# Fitting a helical minibinder to a STAS/SEC14 domain

A surface that mixes aromatic and aliphatic side chains with charged groups and exposed backbone poses a chemical problem: a binder has to cover the greasy parts without stranding polar groups away from water. The target here, a STAS/SEC14 domain-containing protein from an Anaerolineae bacterium, presented such a site to a 78-residue minibinder.

Target sequence: MFETLPESTENCIGFKVSGKVTAQDYEDLVPKLDEAIARYGKINLLVVFGDFEGWDGLDAAKADFAFGTHGYRQVEKAAFVGDKKWQEWMVKIMAPFTRHTEERFFGPDEMEAAWQWVLGQ

Starting binder sequence: HTMAESLRESLRILREFVEEAKSLSDDPDFGKTMEELAGRIDALLAAVADAEEASDEAMEEFFKIFDDIFRAVSKEAQ

Structure prediction before any mutation:
């Protein structure tokens, strides 16, 4: 599931990933990001890995990939916040498909730095 | 095209991760799973070595491998 973070701005959208992510979760998220992109041209993302358990089947994994390769072109910066080494590897493995986005991984105690970075502060 | 090149680059990084992840556990079932996944990565890399495009079948196998590795490793890295 995706939960929008309260620190989000109009063009700097944070969300927490928890449980098993479904194709429907991406279908609900994508229109919100598309609206922000249409309004502001480019956006930044901040993604927090909570109790993330992976994808709920192959369709969800395909939806994540379609999101990363099609919607991601208008994302300038993406911060990923997590406490597990495999989360950092996961970002690294997907990076060849997201070449237009500057990506950084932050530890769980670096949340403020992650927000400052995506906000351009 | 960049999709097939991105797939090959991602598979090479995933292959490195599998080798590093083998040290997470001495459990024989985990080790067997990592060796099987490494073999699937190697087979997919060979199948797409000269591909101009990333076929749907290649992308589906990539997703299956990626999901299987993620499930196995996230459990062991708790």
């Amino acid at each position: 599931m995706f939960e929008t973070l309260p620190e989000s701005t109009e063009n700097c959208i944070g969300f927490k990933v928890s449980g098993k992510v479904t194709a429907q979760d991406y279908e609900d998220l994508v229109p919100k990001l598309d609206e922000a992109i249409a309004r502001y041209g480019k956006i930044n993302l901040l993604v927090v890995f909570g109790d993330f358990e992976g994808w709920d089947g192959l369709d969800a994994a395909k939806a994540d990939f379609a999101f990363g390769t099609h919607g991601y072109r208008q994302v300038e910066k993406a911060a990923f916040v997590g406490d597990k080494k495999w989360q950092e590897w996961m970002v690294k493995i997907m990076a060849p498909f997201t070449r237009h986005t500057e990506e950084r991984f932050f530890g769980p105690d670096e949340m403020e730095a992650a927000w400052q970075w995506v906000l351009g502060q | 095209h960049t999709m097939a090149e991105s797939l090959r680059e991602s598979l090479r990084i995933l292959r490195e991760f599998v080798e590093e992840a083998k040290s997470l556990s001495d459990d024989p079932d985990f080790g067997k799973t990592m060796e099987e996944l490494a073999g699937r990565i190697d087979a997919l890399l060979a199948a797409v070595a000269d591909a101009e495009e990333a076929s749907d079948e290649a992308m589906e196998e990539f997703f299956k491998i990626f999901d299987d590795i993620f499930r196995a490793v996230s459990k062991e890295a708790q």

Every complex was modelled, and every effect on binding was estimated from the computed interface rather than measured. Each design was built on, and compared with, the best one so far, called the parent sequence.

## Design 1: S to V at position 6

In the binder's first helix, S6 lay against target P96 and F97 and hydrogen bonded to the P96 backbone. With valine in its place, predicted binding was essentially unchanged, and the parent sequence was kept. V6 touched both residues without the hydrogen bond, which suggested that this bond contributed little.

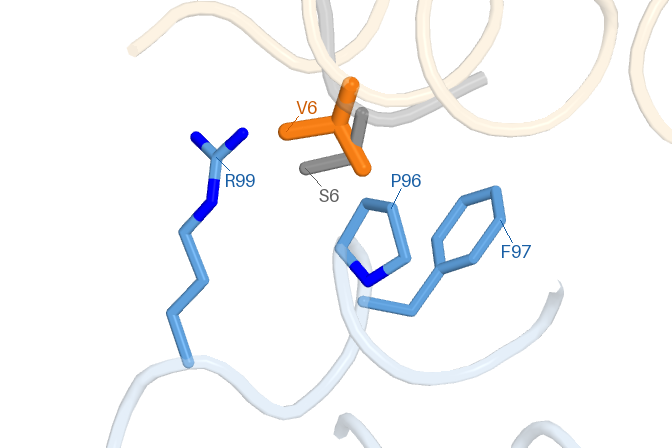
S to V at binder position 6, with the old side chain in gray, the new one in orange, and target P96, F97 and R99 in blue. Only one of the repeated predictions is pictured each time, with dashes for its possible hydrogen bonds; a bond that most other predictions lack is treated as absent in the text.

## Design 2: F to W at position 62

Tryptophan replaced F62, a residue of the binder's third helix that rested on target M94 and F97. Predicted binding improved, and this design became the parent sequence. W62 kept both contacts and also reached target F65, while binder F63 gained target A61. The larger ring probably covered more of this hydrophobic patch.

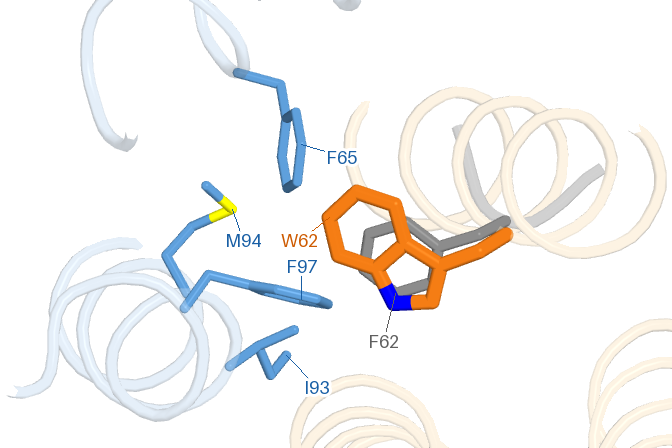
F to W at binder position 62, beside target F65, I93, M94 and F97.

## Design 3: L to I at position 7 and E to G at position 20

Binder L7, which touched target F97, became isoleucine, and binder E20, which lay against target W89, became glycine. The pair reduced predicted binding and was dropped. I7 still met F97, but G20 made no lasting contact, and binder M59 lost target F97. Glycine may have cost both packing and helix stability, although neither substitution was tested alone.

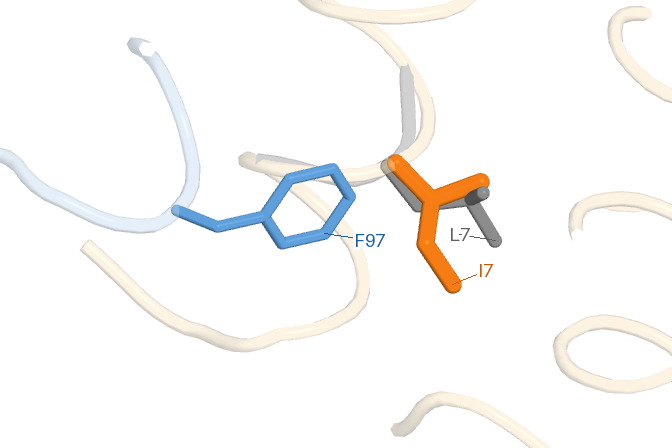
L to I at binder position 7, next to target F97.

## Design 4: S to D at position 6 and D to L at position 67

Aspartate replaced binder S6, the hydrogen bond partner of the target P96 backbone, and leucine replaced binder D67, which only grazed target W55. Predicted binding was improved, and both substitutions were carried forward.

D6 stayed against target P96 and F97 and exchanged the hydrogen bond for a salt bridge with target R99. L67 settled onto target W55, L58 and A61, and binder R71 no longer sat near the like charge of target K20. Better charge pairing and added hydrophobic burial were both plausible causes, but their shares could not be separated.

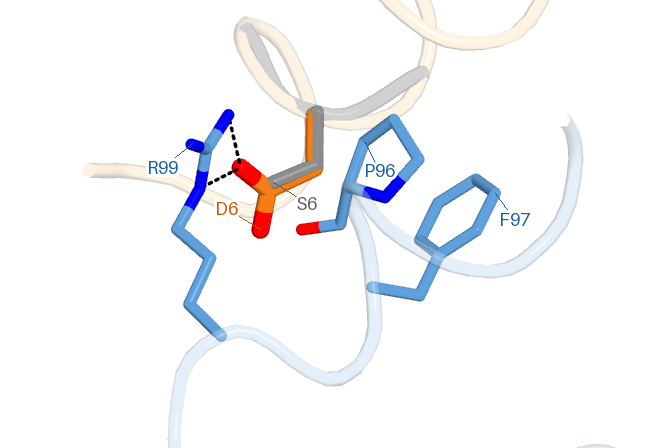
S to D at binder position 6, with target P96, F97 and R99.

## Design 5: S to D at position 10 and L to V at position 67

Binder S10 hydrogen bonded to the backbone of target I93 and touched F97, while binder L67 covered target W55, L58 and A61. Changing them to aspartate and valine greatly reduced predicted binding, so the parent sequence stood. The binder could not be placed reliably, leaving its contacts unknown. A carboxylate facing a backbone carbonyl among nonpolar residues would be costly, though the shorter valine may also have mattered.

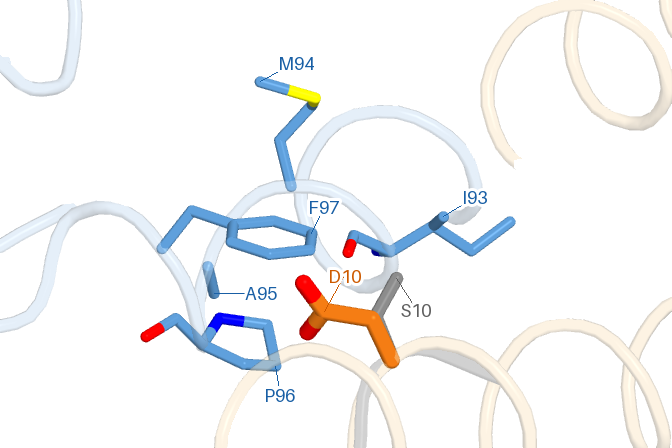
S to D at binder position 10, with the variant laid onto the earlier design's pose near target I93, P96 and F97.

## Design 6: F to Q at position 70

Glutamine replaced binder F70, whose ring contacted target F52, E53, G54, W55, W86 and M90. The substitution improved predicted binding and entered the parent sequence. Q70 retained W55, W86 and M90 and formed a hydrogen bond to the E53 backbone. Binder W62 also gained target I93, and binder L67 gained target G57. A flexible amide seemed to suit this boundary between loop backbone and hydrophobic side chains better than a rigid ring did.

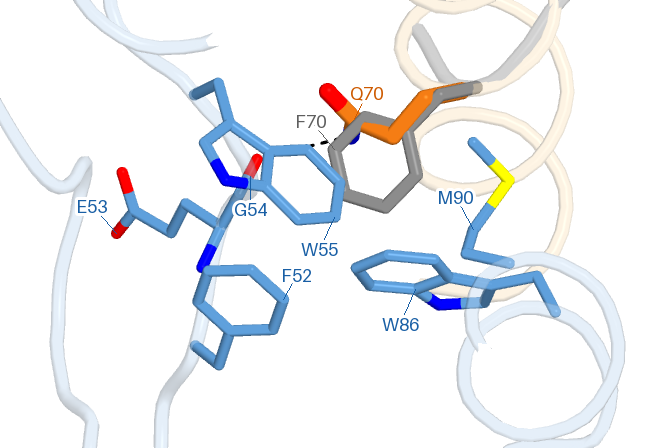
F to Q at binder position 70, among target F52, E53, G54, W55, W86 and M90.

## Design 7: Q to N at position 78

The binder's C-terminal Q78, which had no persistent contact with the target, was shortened to asparagine. Predicted binding stayed about the same, and the substitution was not kept. N78 merely brushed target K84, so this end of the chain was probably too peripheral to matter.

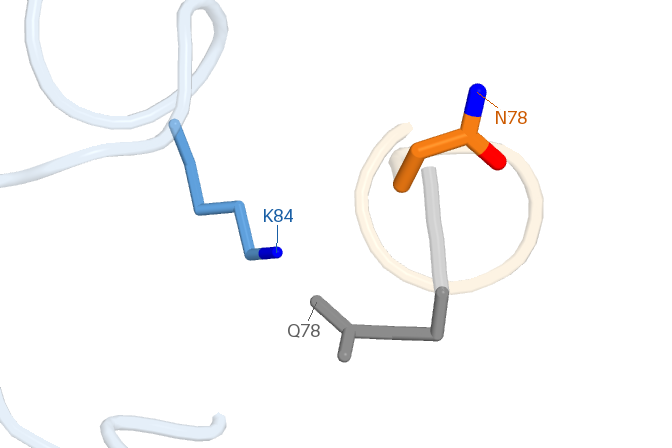
Q to N at binder position 78 near target K84, with the old binder laid onto the new pose.

## Design 8: F to P at position 17 and F to L at position 63

Binder F17 lay against target W86, W89 and I93, and binder F63 against target A61, K62 and F65. With proline and leucine in their respective places, predicted binding was reduced, and the parent sequence was retained. L63 kept the same partners, but P17 lost W86, and binder I13 and E16 both lost target W89. Proline lacks a backbone NH and may have distorted the first helix, although a cost from leucine could not be excluded.

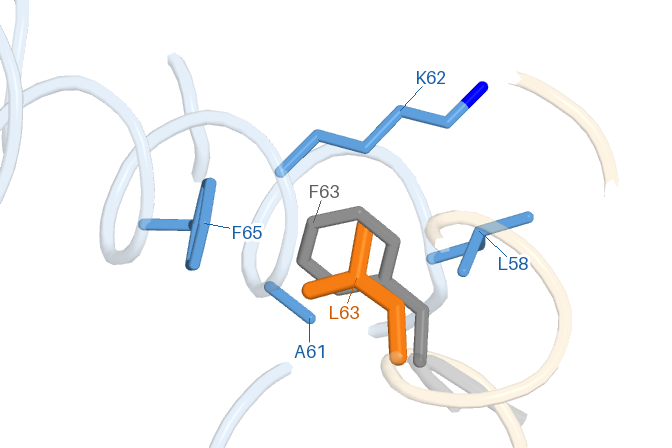
F to L at binder position 63, with target L58, A61, K62 and F65.

## Design 9: S to M at position 10

Methionine replaced binder S10, which sat against target P96 and F97 and bonded to the I93 backbone. A large reduction in predicted binding followed, and serine stayed. M10 touched target M94, P96 and F97 but lacked the hydrogen bond, while binder L7, I13 and W62 lost target F97, K92 and F65, respectively. The long side chain apparently crowded a closely fitted spot.

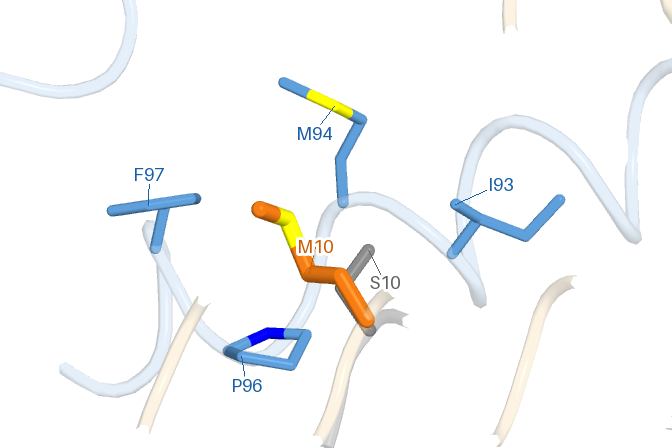
S to M at binder position 10, beside target I93, M94, P96 and F97.

## Design 10: Q to Y at position 70

Binder Q70, hydrogen bonded to the target E53 backbone and in contact with W55, W86 and M90, became tyrosine. Predicted binding was sharply reduced, and the design was set aside. Y70 also bonded to that backbone and lay along target E53, G54 and W55, but it lost W86 and M90. The hydrogen bond alone therefore seemed insufficient, and glutamine's likely advantage was making it while still reaching those hydrophobic residues.

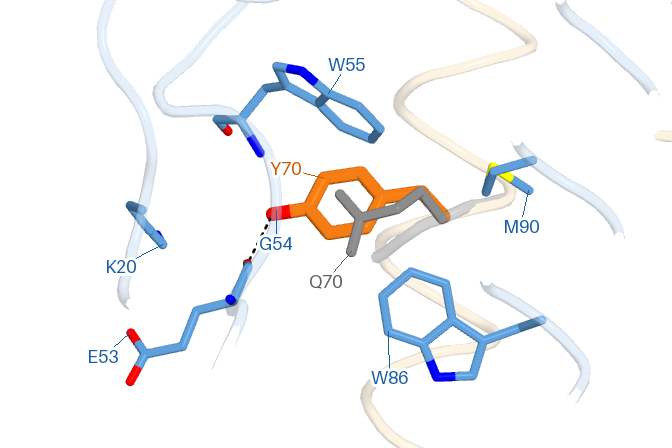
Q to Y at binder position 70, among target E53, G54, W55, W86 and M90.

## Design 11: S to N at position 10 and L to G at position 67

Asparagine replaced binder S10, which met target I93, P96 and F97, and glycine replaced binder L67, which now met target G57, L58 and A61. Together they greatly reduced predicted binding, and neither was kept. N10 preserved the hydrogen bond to I93 but lost P96, and G67 had no stable hold on the target. Extra bulk at position 10, lost packing at position 67, or both could have been responsible.

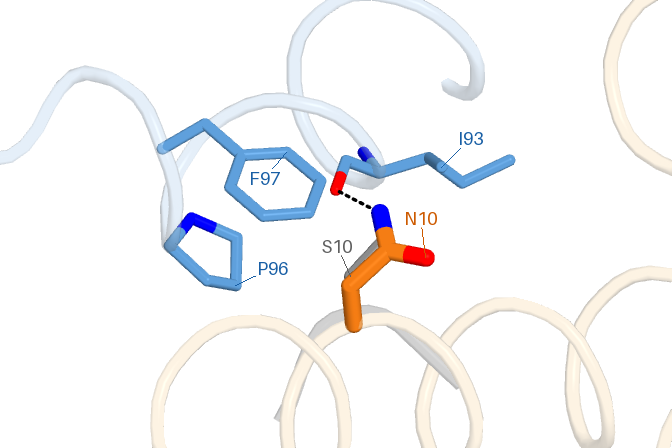
S to N at binder position 10, with target I93, P96 and F97.

## Design 12: L to F at position 67

Binder L67, nestled against target G57, L58 and A61, was changed to phenylalanine. Predicted binding was reduced, so leucine remained. F67 touched target W55, G57 and L58 but not A61, which also lost its contact with binder F63. The ring probably fitted less well and disturbed its neighbors.

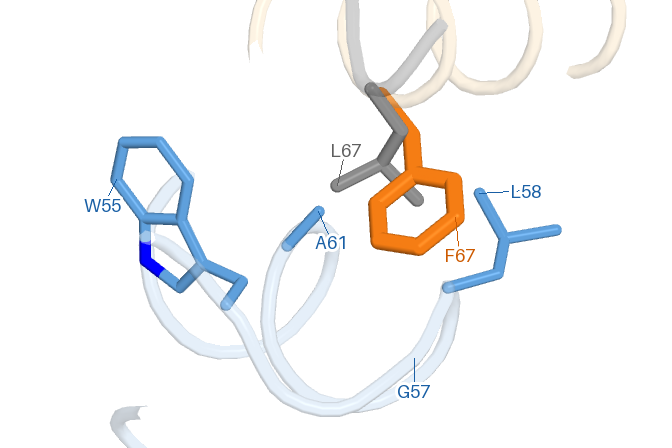
L to F at binder position 67, near target W55, G57, L58 and A61.

## Design 13: F to Y at position 17

Tyrosine added a hydroxyl to binder F17, whose ring met target W86, W89 and I93. This left predicted binding effectively unchanged, and the parent sequence stayed as it was. Y17 lost I93 but held both tryptophans, suggesting that either ring supplied the useful aromatic packing.

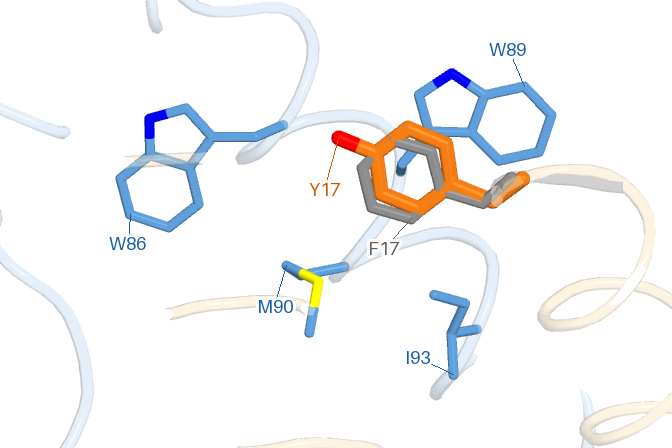
F to Y at binder position 17, beside target W86, W89, M90 and I93.

## Design 14: W to F at position 62

Binder W62, in contact with target F65, I93, M94 and F97, was returned to phenylalanine. Predicted binding was about the same, and tryptophan was retained. F62 lost F65, and binder E60 lost its salt bridge with target K62, but binder F17 gained target M90, and binder E60 and F63 gained target L58. These gains may have offset the losses, so tryptophan's earlier advantage seemed to depend on the surrounding sequence.

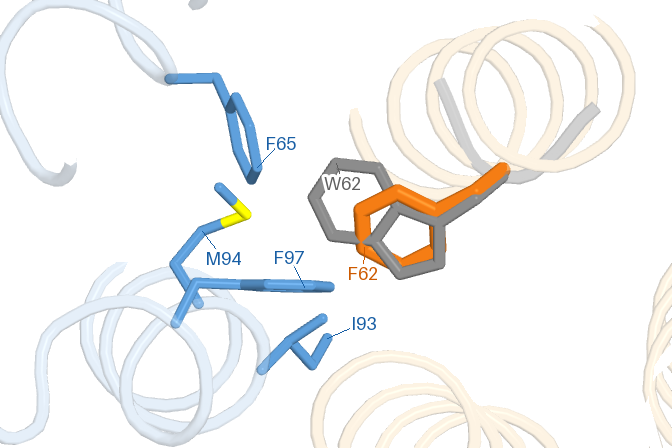
W to F at binder position 62, with target F65, I93, M94 and F97.

## Design 15: E to D at position 60

Binder E60, which formed a salt bridge with target K62, was shortened to aspartate. No clear change in predicted binding resulted, and glutamate stayed. D60 made the same bridge, presumably because the flexible lysine could accommodate either length.

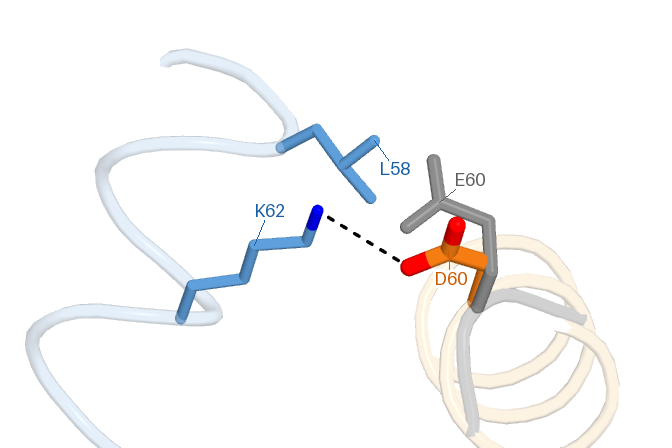
E to D at binder position 60, near target L58 and K62.

## Design 16: S to D at position 10 and F to Q at position 63

Aspartate replaced binder S10 at the backbone of target I93, and glutamine replaced binder F63 against target A61, K62 and F65. Predicted binding was strongly reduced, and the parent sequence was kept. No trustworthy arrangement of the complex emerged, so contacts could not explain the result. Design 5 had behaved similarly and shared D10, which cast suspicion on that charge, but aspartate was never tested there alone.

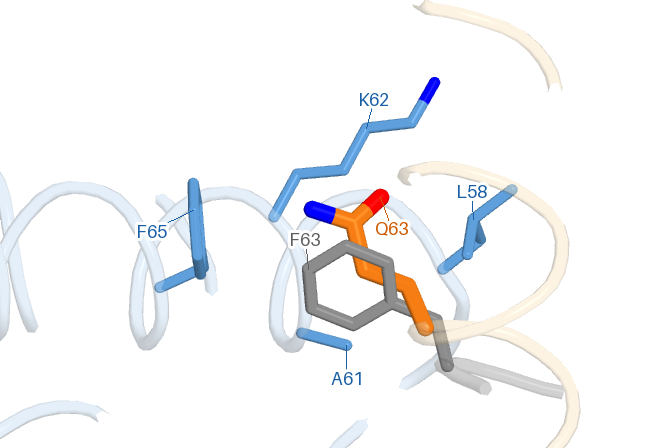
F to Q at binder position 63, with target L58, A61, K62 and F65.

## The best design

Design 6 was the best overall. It carried S to D at position 6, F to W at position 62, D to L at position 67 and F to Q at position 70. Its predicted binding was greatly improved over the start, and its interface was modelled with confidence.

Final binder sequence: HTMAEDLRESLRILREFVEEAKSLSDDPDFGKTMEELAGRIDALLAAVADAEEASDEAMEEWFKIFLDIQRAVSKEAQ

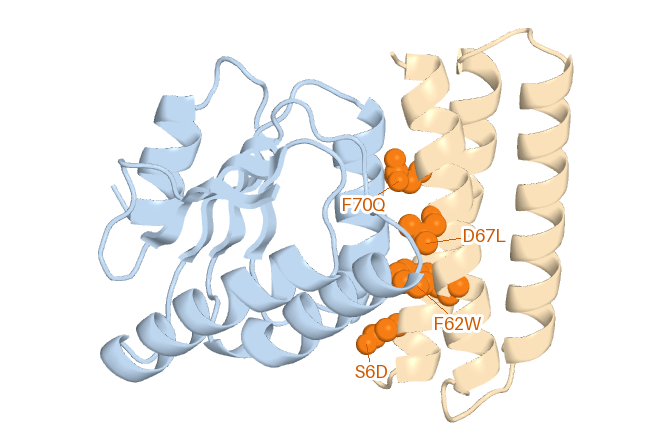
The whole final complex, with the target in pale blue, the binder in pale orange, and side chains that differ from the start as orange spheres.

## What this target wanted from a binder

The predictions favored a hydrophobic face built from the first and third helices. Binder I13 and an aromatic residue at position 17 covered the region around target W89, while binder M59, W or F at position 62, F63 and F66 covered the patch spanning target F65, M94 and F97. Leucine was the preferred residue tried at position 67, beside target L58 and A61.

Among polar residues, the predictions favored a small serine at position 10 and a flexible glutamine at position 70, each combining a hydrogen bond to target backbone with close packing. At the rim, acidic side chains at binder positions 6 and 9 paired with target R99, and either acid at position 60 paired with target K62.

Single substitutions argued against methionine at position 10, phenylalanine at position 67 and aromatic rings at position 70. With less certainty, because the evidence came from paired substitutions, the predictions also disfavored charge at position 10 and glycine or proline within the contacting helices.